# Ranking nanobody variants against a GIY-YIG nuclease family protein

The starting design was a 123-residue nanobody, modelled against a largely helical patch on a bacterial GIY-YIG nuclease family protein.

Target sequence: MPDHSYWVYIVASGPCGWLYIGMTNDLVRRIGEHKHGQIDGYSRERGTDRLVWYEHHRYVDQAILREKRIKRWLRTWKFALIEESNPHWADLYGDLLAGGSAARSA

Starting nanobody: ELQLVESGGGLVQAGGSLTVSCAASGFALSRQAMGWSRQAPGKERELVAAISKGGLTEYADTVKGRFTISRDNAKNTLYLQMNSLKPEDTAMYYCAAHVIRRIGGVLVDREYWGQGTQVTVSG

Predicted structure:
Amino acid sequence: MPDHSYWVYIVASGPCGWLYIGMTNDLVRRIGEHKHGQIDGYSRERGTDRLVWYEHHRYVDQAILREKRIKRWLRTWKFALIEESNPHWADLYGDLLAGGSAARSA
Amino acid sequence: ELQLVESGGGLVQAGGSLTVSCAASGFALSRQAMGWSRQAPGKERELVAAISKGGLTEYADTVKGRFTISRDNAKNTLYLQMNSLKPEDTAMYYCAAHVIRRIGGVLVDREYWGQGTQVTVSG
């Protein structure tokens, strides 16, 4: 039985703002780290701490490939991905805390 | 069936201009984020130009100011006008689509590519 979870996520400084793409095995903790400025200089300097998109992966190899693919896109393709599920760029972190891990399958 | 067919590639001298085209079928390209990708021998494919559903355009730094992406929604055709071409622009150029669908309440997205058209810049 698989018992591992991996997450690819996007944090933003605000609607149509600066973006940071990452991967983690503990989404709640990782987003908390973004919000407290504990992730690298780019994220801290740009204020990318609003969780605007995330995706669950069962296998780490798929999460790595997905993260790399998204990182190589231009901003317009990243915006399209975000806005399809989150057209108002709401911060999804509160929902994540209230419901545990939210399932957005790949 | 979703299909992207590129045309208009060829040999051009450095400093010259060329326009490549992409005919889309099986979907309306106005409903998706579209782009042009290129791949030079031994290099990874890179997205160099993109256009949103709403017509907002974006370019990689390496081509900004020289390339223009556009589309004709009535003909379902995407274009890339390339000016001030350099030998390093030599590559296979692919029409690209970022197709996002909601299937049973789950978002699924996929990248699609055509067969490509060769652009060779001599000089």

All structures and binding effects here came from computational prediction, not laboratory measurement. Residues are numbered sequentially along each chain, not by an antibody scheme.

The nanobody surrounded target Trp77 with Ala33, Met34, Leu47, Ala96, His98 and Glu111. Of its three binding loops, CDR1 touched that tryptophan, CDR2 lay along target Leu74, Arg75 and Thr76, and CDR3 reached from target Arg66 to Glu84. Each round ranked a variant against the best design so far, from which it was made.

## Round 1: Ala96 to Tyr

Ala96 to Tyr, in CDR3, was predicted to be detrimental to binding relative to the start. Alanine had rested against target Trp77, and the variant could not be placed reliably, suggesting too little room for a ring.

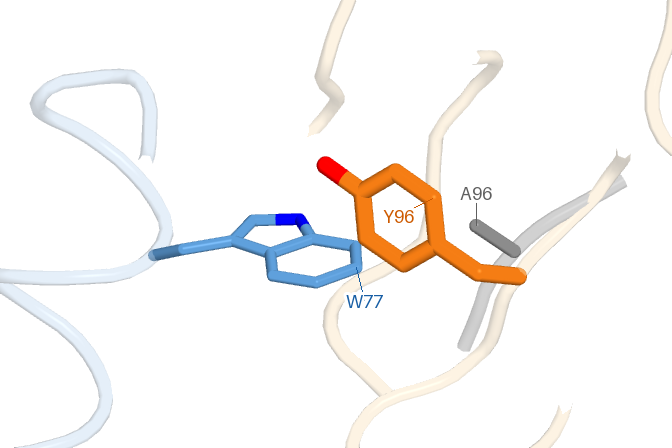
Ala96 to Tyr overlaid on the earlier pose near target Trp77, with the old side chain gray, the new one orange and the target blue. Throughout, dashed lines are the polar contacts of just the one model drawn; some don't hold up in repeat predictions, and the text doesn't count them.

## Round 2: Glu58 to Asp

For Glu58 to Asp, in CDR2, the prediction was greatly improved binding, and the mutation was carried forward. Aspartate kept the hydrogen bonds to the backbone of target Arg75 and Thr76 and added one to the Thr76 side chain. Binder Ser52 and Leu56 also settled against that threonine, so the shorter side chain may have drawn the loop closer.

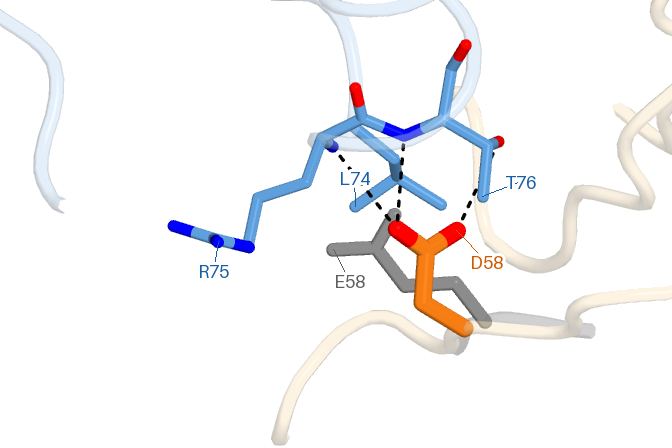
Glu58 to Asp beside target Leu74, Arg75 and Thr76.

## Round 3: Ile51 to Leu and Glu111 to Arg

The variant combining Ile51 to Leu and Glu111 to Arg was expected to bind far more weakly than the best design so far. Ile51 in CDR2 had only grazed target Thr76, whereas Glu111 in CDR3 had formed a salt bridge with target Arg69 and a hydrogen bond to Trp73. No dependable pose emerged. Repulsion between arginines was a plausible cause, though neither mutation was tested alone.

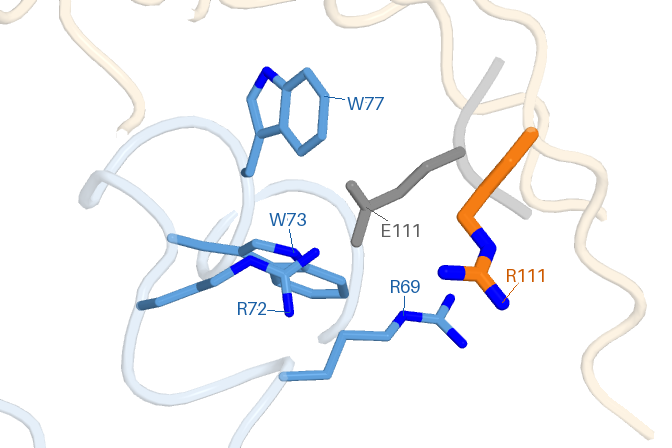
Glu111 to Arg overlaid on the earlier pose, with target Arg69, Arg72, Trp73 and Trp77.

## Round 4: His98 to Thr

With His98 to Thr, in CDR3, the nanobody was predicted to bind much less strongly. Histidine had lain against target Trp73 and Trp77, and the variant's placement was uncertain. A short, polar threonine probably covered those rings poorly.

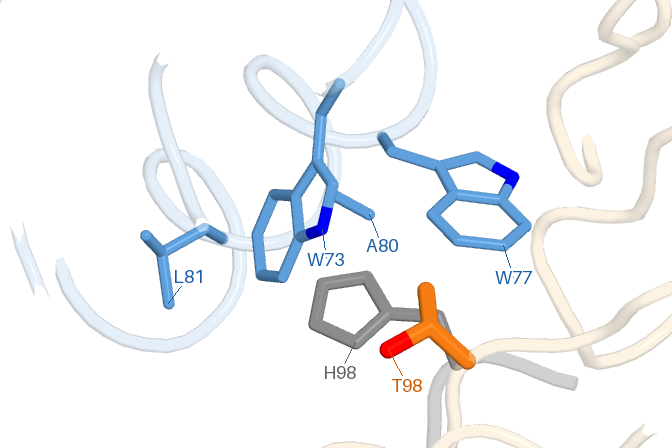
His98 to Thr among target Trp73, Trp77, Ala80 and Leu81.

## Round 5: Met34 to Thr

Here Met34 to Thr kept predicted binding about steady and was not adopted. This CDR1 residue hydrogen-bonded to target Trp77 through its backbone before and after, which may explain why the side chain mattered little.

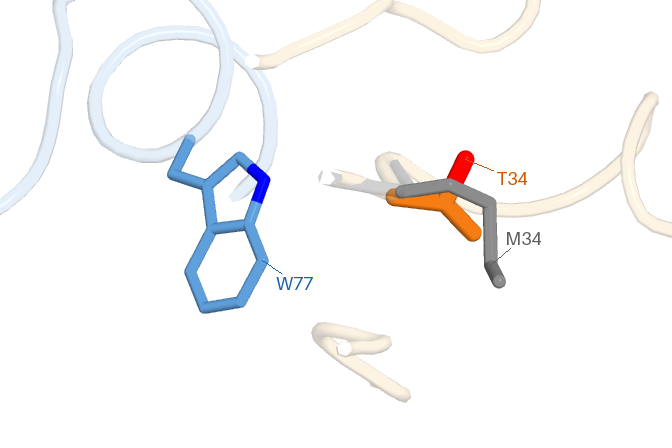
Met34 to Thr next to target Trp77.

## Round 6: Ala50 to Val

Ala50 to Val, in CDR2, was modelled as highly detrimental to binding. Alanine had touched target Leu74, and valine left no convincing arrangement of the complex. Even this hydrophobic spot apparently lacked space for extra methyl groups.

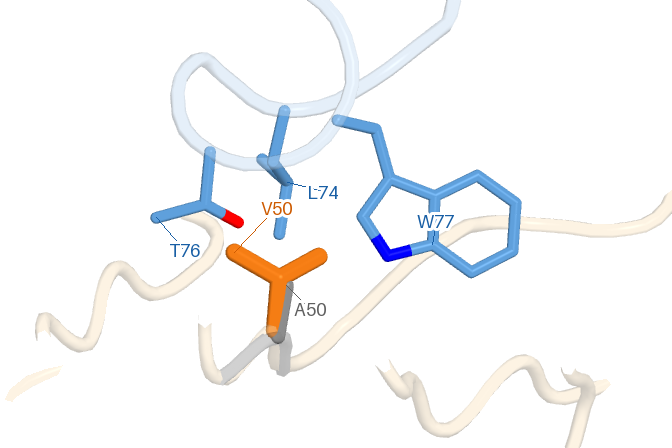
Ala50 to Val superimposed on the earlier pose, with target Leu74, Thr76 and Trp77.

## Round 7: Tyr59 to Phe and Ile100 to Phe

For Tyr59 to Phe with Ile100 to Phe, computed binding improved, and both were kept. Position 59 in CDR2 only brushed target Leu74 either way. In CDR3, Phe100 retained contact with target Ala80 and Glu84 and reached Leu81. Binder Lys53 gained a salt bridge to target Glu84, while binder Arg102 lost its hydrogen bond there. Broader coverage of the helix may have helped, but the mutations' effects were not separated.

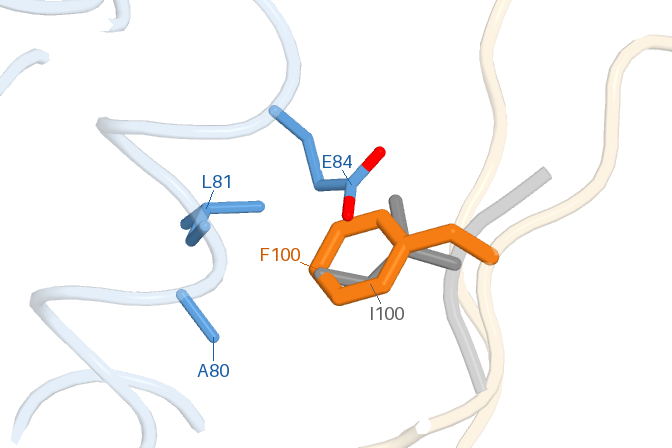
Ile100 to Phe against target Ala80, Leu81 and Glu84.

## Round 8: Gly35 to Asp

The Gly35 to Asp variant was expected to bind far more weakly. This CDR1 glycine had sat at the edge of target Trp77, and the variant had no trustworthy pose. Aspartate probably forced bulk and charge into a tight, nonpolar space.

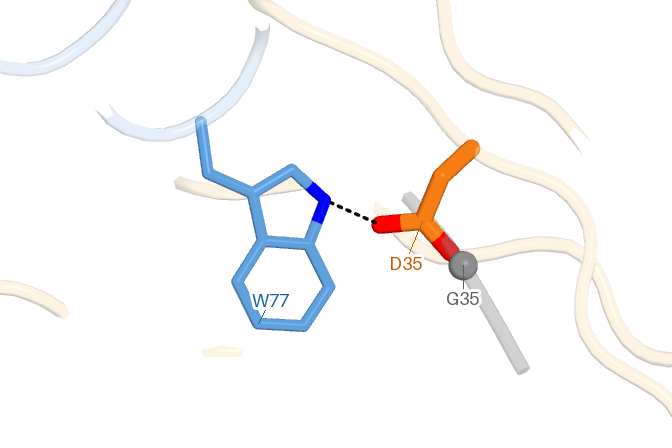
Gly35 to Asp near target Trp77.

## Round 9: Asp58 to Tyr and Asp109 to Tyr

With Asp58 to Tyr and Asp109 to Tyr, the nanobody was predicted to bind much less strongly. Asp58 had hydrogen-bonded to target Arg75 and Thr76, and Asp109 in CDR3 had paired with target Arg66. Bulky neutral rings could have disrupted either site, and the uncertain pose left the cause open.

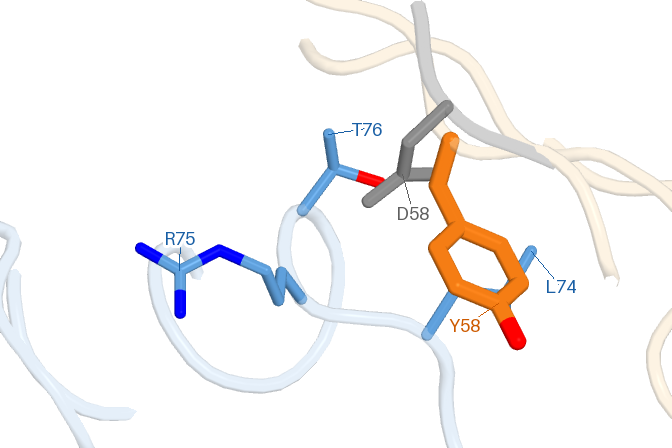
Asp58 to Tyr overlaid on the earlier pose, with target Leu74, Arg75 and Thr76.

## Round 10: Asp109 to Ser

Here Asp109 to Ser lowered predicted binding. Serine gave up the salt bridge and scarcely reached target Arg66. That attraction apparently outweighed any repulsion between the aspartate and nearby target Glu55.

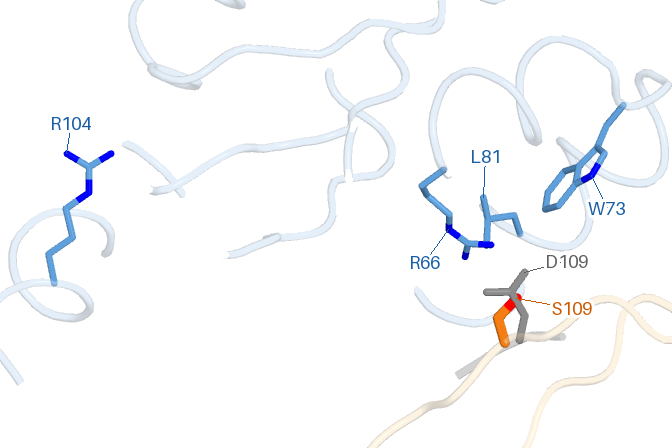
Asp109 to Ser with target Arg66, Trp73, Leu81 and Arg104.

## Round 11: His98 to Leu

His98 to Leu was predicted to benefit binding and joined the best design so far. Leucine still lay against target Trp73 and Trp77, although contact with Leu81 disappeared. A fully nonpolar side chain may have suited the tryptophans better than histidine's polar ring.

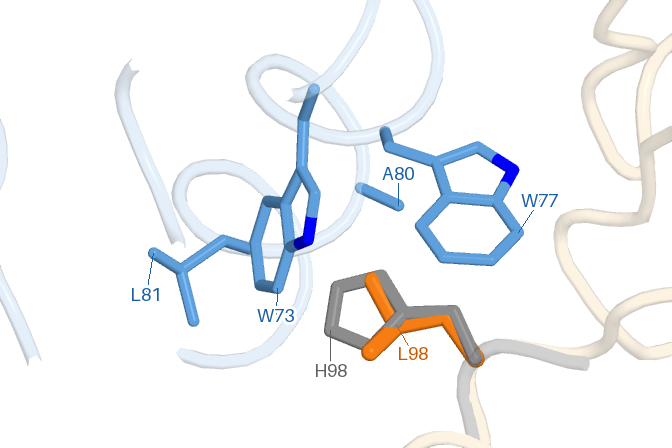
His98 to Leu among target Trp73, Trp77, Ala80 and Leu81.

## Round 12: Gly35 to Leu and Leu56 to Thr

For Gly35 to Leu with Leu56 to Thr, computed binding weakened sharply. Leu35 pressed against target Trp77, which lost its hydrogen bond with binder Met34 and its contact with framework Leu47. Position 56 in CDR2 lost a marginal contact with target Thr76. Crowding at position 35 would agree with round 8, though the second mutation may have contributed.

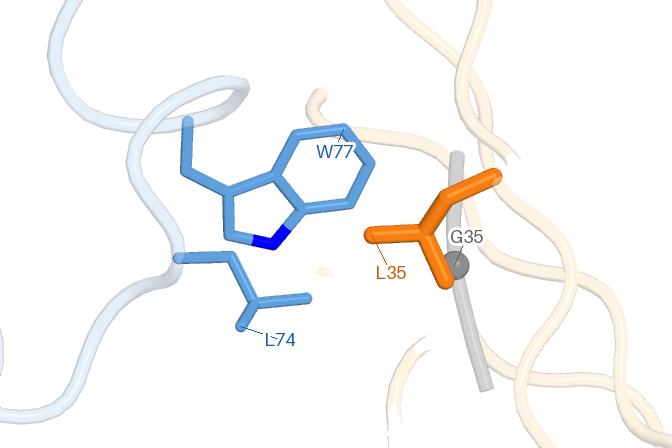
Gly35 to Leu beside target Leu74 and Trp77.

## Round 13: Phe100 to Asn

The Phe100 to Asn variant was expected to bind far more weakly. Asparagine hydrogen-bonded to target Glu84 but no longer covered Ala80 or Leu81. The new polar bond seemed a poor exchange for hydrophobic packing.

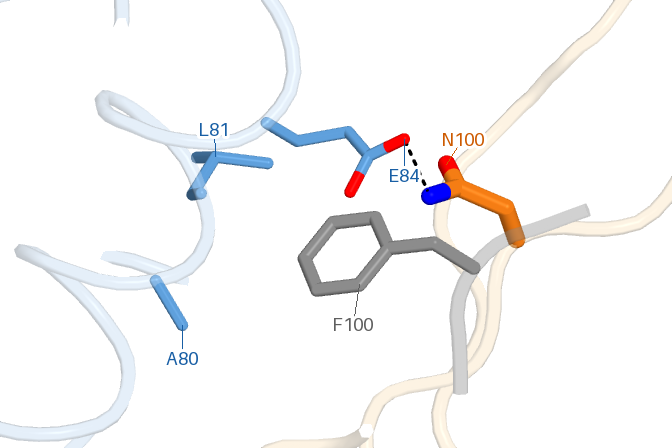
Phe100 to Asn with target Ala80, Leu81 and Glu84.

## Round 14: Leu98 to Ile

With Leu98 to Ile, the nanobody was predicted to bind less strongly. Isoleucine still met target Trp73 and Trp77, but binder Ala33 lost contact with the latter, and binder Lys53 lost its salt bridge. Branching next to the backbone, a feature shared with threonine, may have fitted poorly.

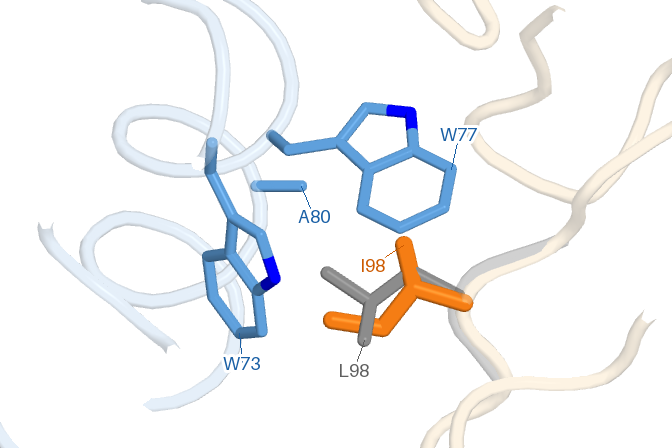
Leu98 to Ile near target Trp73, Trp77 and Ala80.

## Round 15: Asp58 to Gln

Here Asp58 to Gln lowered modelled binding. Glutamine preserved the hydrogen bonds to target Arg75 and Thr76 but no longer nestled against the threonine. Its extra length, or perhaps its missing charge, could have been responsible.

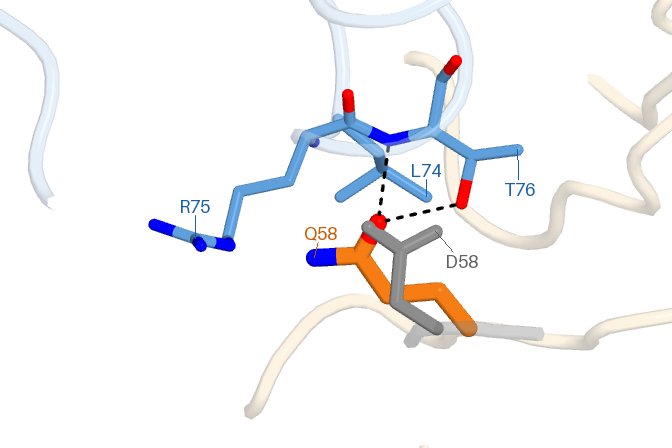
Asp58 to Gln beside target Leu74, Arg75 and Thr76.

## Round 16: Ala50 to Gly and Leu98 to Phe

Ala50 to Gly with Leu98 to Phe was predicted to be detrimental to binding. Glycine nearly lost touch with target Leu74, while phenylalanine reached beyond the tryptophans to target Ala80 and Leu81. Binder Ala33, Lys53 and Leu107 also lost contacts. Either a gap at position 50 or crowding at 98 could explain the result.

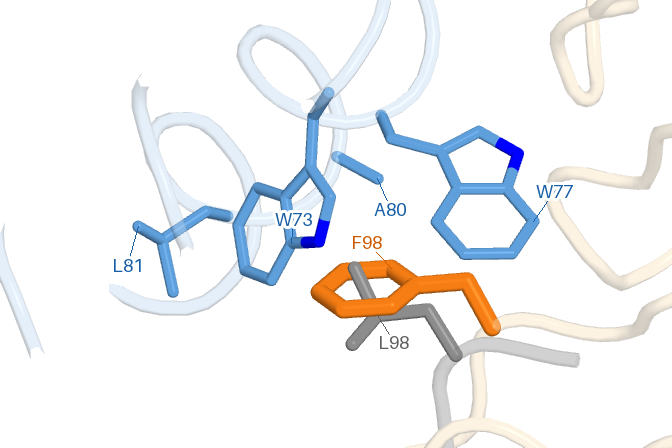
Leu98 to Phe among target Trp73, Trp77, Ala80 and Leu81.

## Round 17: Phe100 to Tyr

For Phe100 to Tyr, the prediction was weakened binding. Tyrosine hydrogen-bonded to the backbone of target Ala80 and Leu81 but lost the packing against Ala80. Binder Leu107 and Asp109 gained polar contacts with target Arg104. These gains perhaps failed to repay the cost of removing the hydroxyl from water.

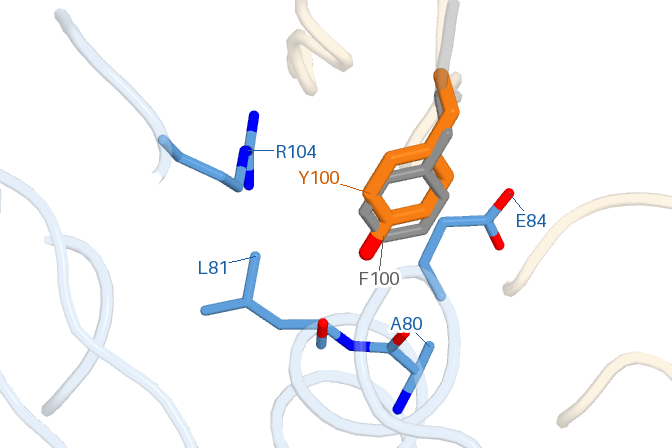
Phe100 to Tyr with target Ala80, Leu81, Glu84 and Arg104.

## Round 18: Ser52 to Gly

The Ser52 to Gly variant was expected to bind about as tightly as the best design so far, which stayed unchanged. This CDR2 position's contact with target Thr76 became marginal, suggesting that serine had contributed little.

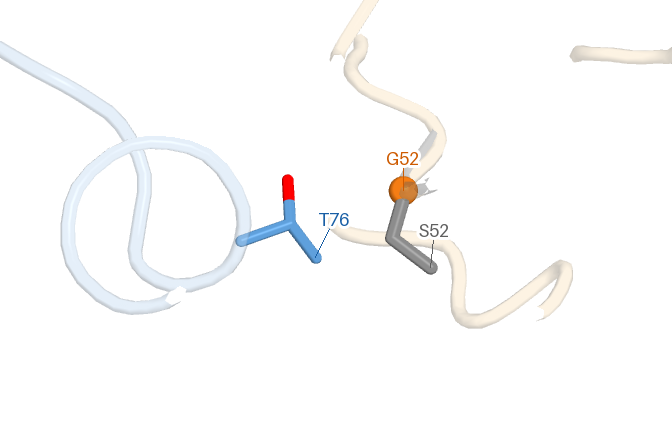
Ser52 to Gly next to target Thr76.

## Round 19: Asp58 to Glu

With Asp58 to Glu, a return to the starting residue, the nanobody was predicted to bind less strongly. Glutamate kept the charge and the hydrogen bonds, but packing against target Thr76 and the salt bridge from binder Lys53 were lost. Together with rounds 2 and 15, this pointed to short length as aspartate's advantage.

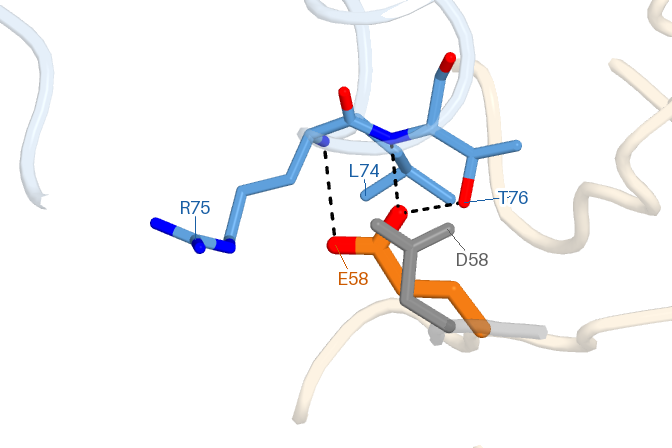
Asp58 to Glu beside target Leu74, Arg75 and Thr76.

## The final design and what the predictions favor

The best design overall came from round 11 and carried Glu58 to Asp, Tyr59 to Phe, His98 to Leu and Ile100 to Phe. Its predicted binding ranked far above the start, and its interface was modelled with confidence.

Final nanobody: ELQLVESGGGLVQAGGSLTVSCAASGFALSRQAMGWSRQAPGKERELVAAISKGGLTDFADTVKGRFTISRDNAKNTLYLQMNSLKPEDTAMYYCAALVFRRIGGVLVDREYWGQGTQVTVSG

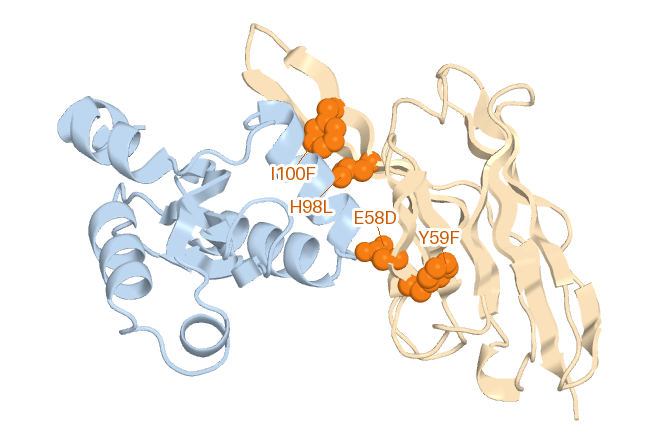
The whole final complex, with the target pale blue, the binder pale orange and side chains that differ from the start as orange spheres.

The predictions favor a binder that fits closely around target Trp73 and Trp77, with leucine at binder position 98 against both rings and phenylalanine at 100 over target Ala80 and Leu81. At the edges, they favor a short aspartate at binder position 58 for target Arg75 and Thr76, and another at 109 facing target Arg66. Binder Glu111, near target Arg69 and Trp73, is probably worth keeping, although it was never changed alone.

Binder positions 34 and 52 tolerated the mutations tried. The predictions argue against enlarging binder Gly35, Ala50 or Ala96, lengthening residue 58, branching next to the backbone at 98, or adding polar groups at 100, even when those groups form new hydrogen bonds.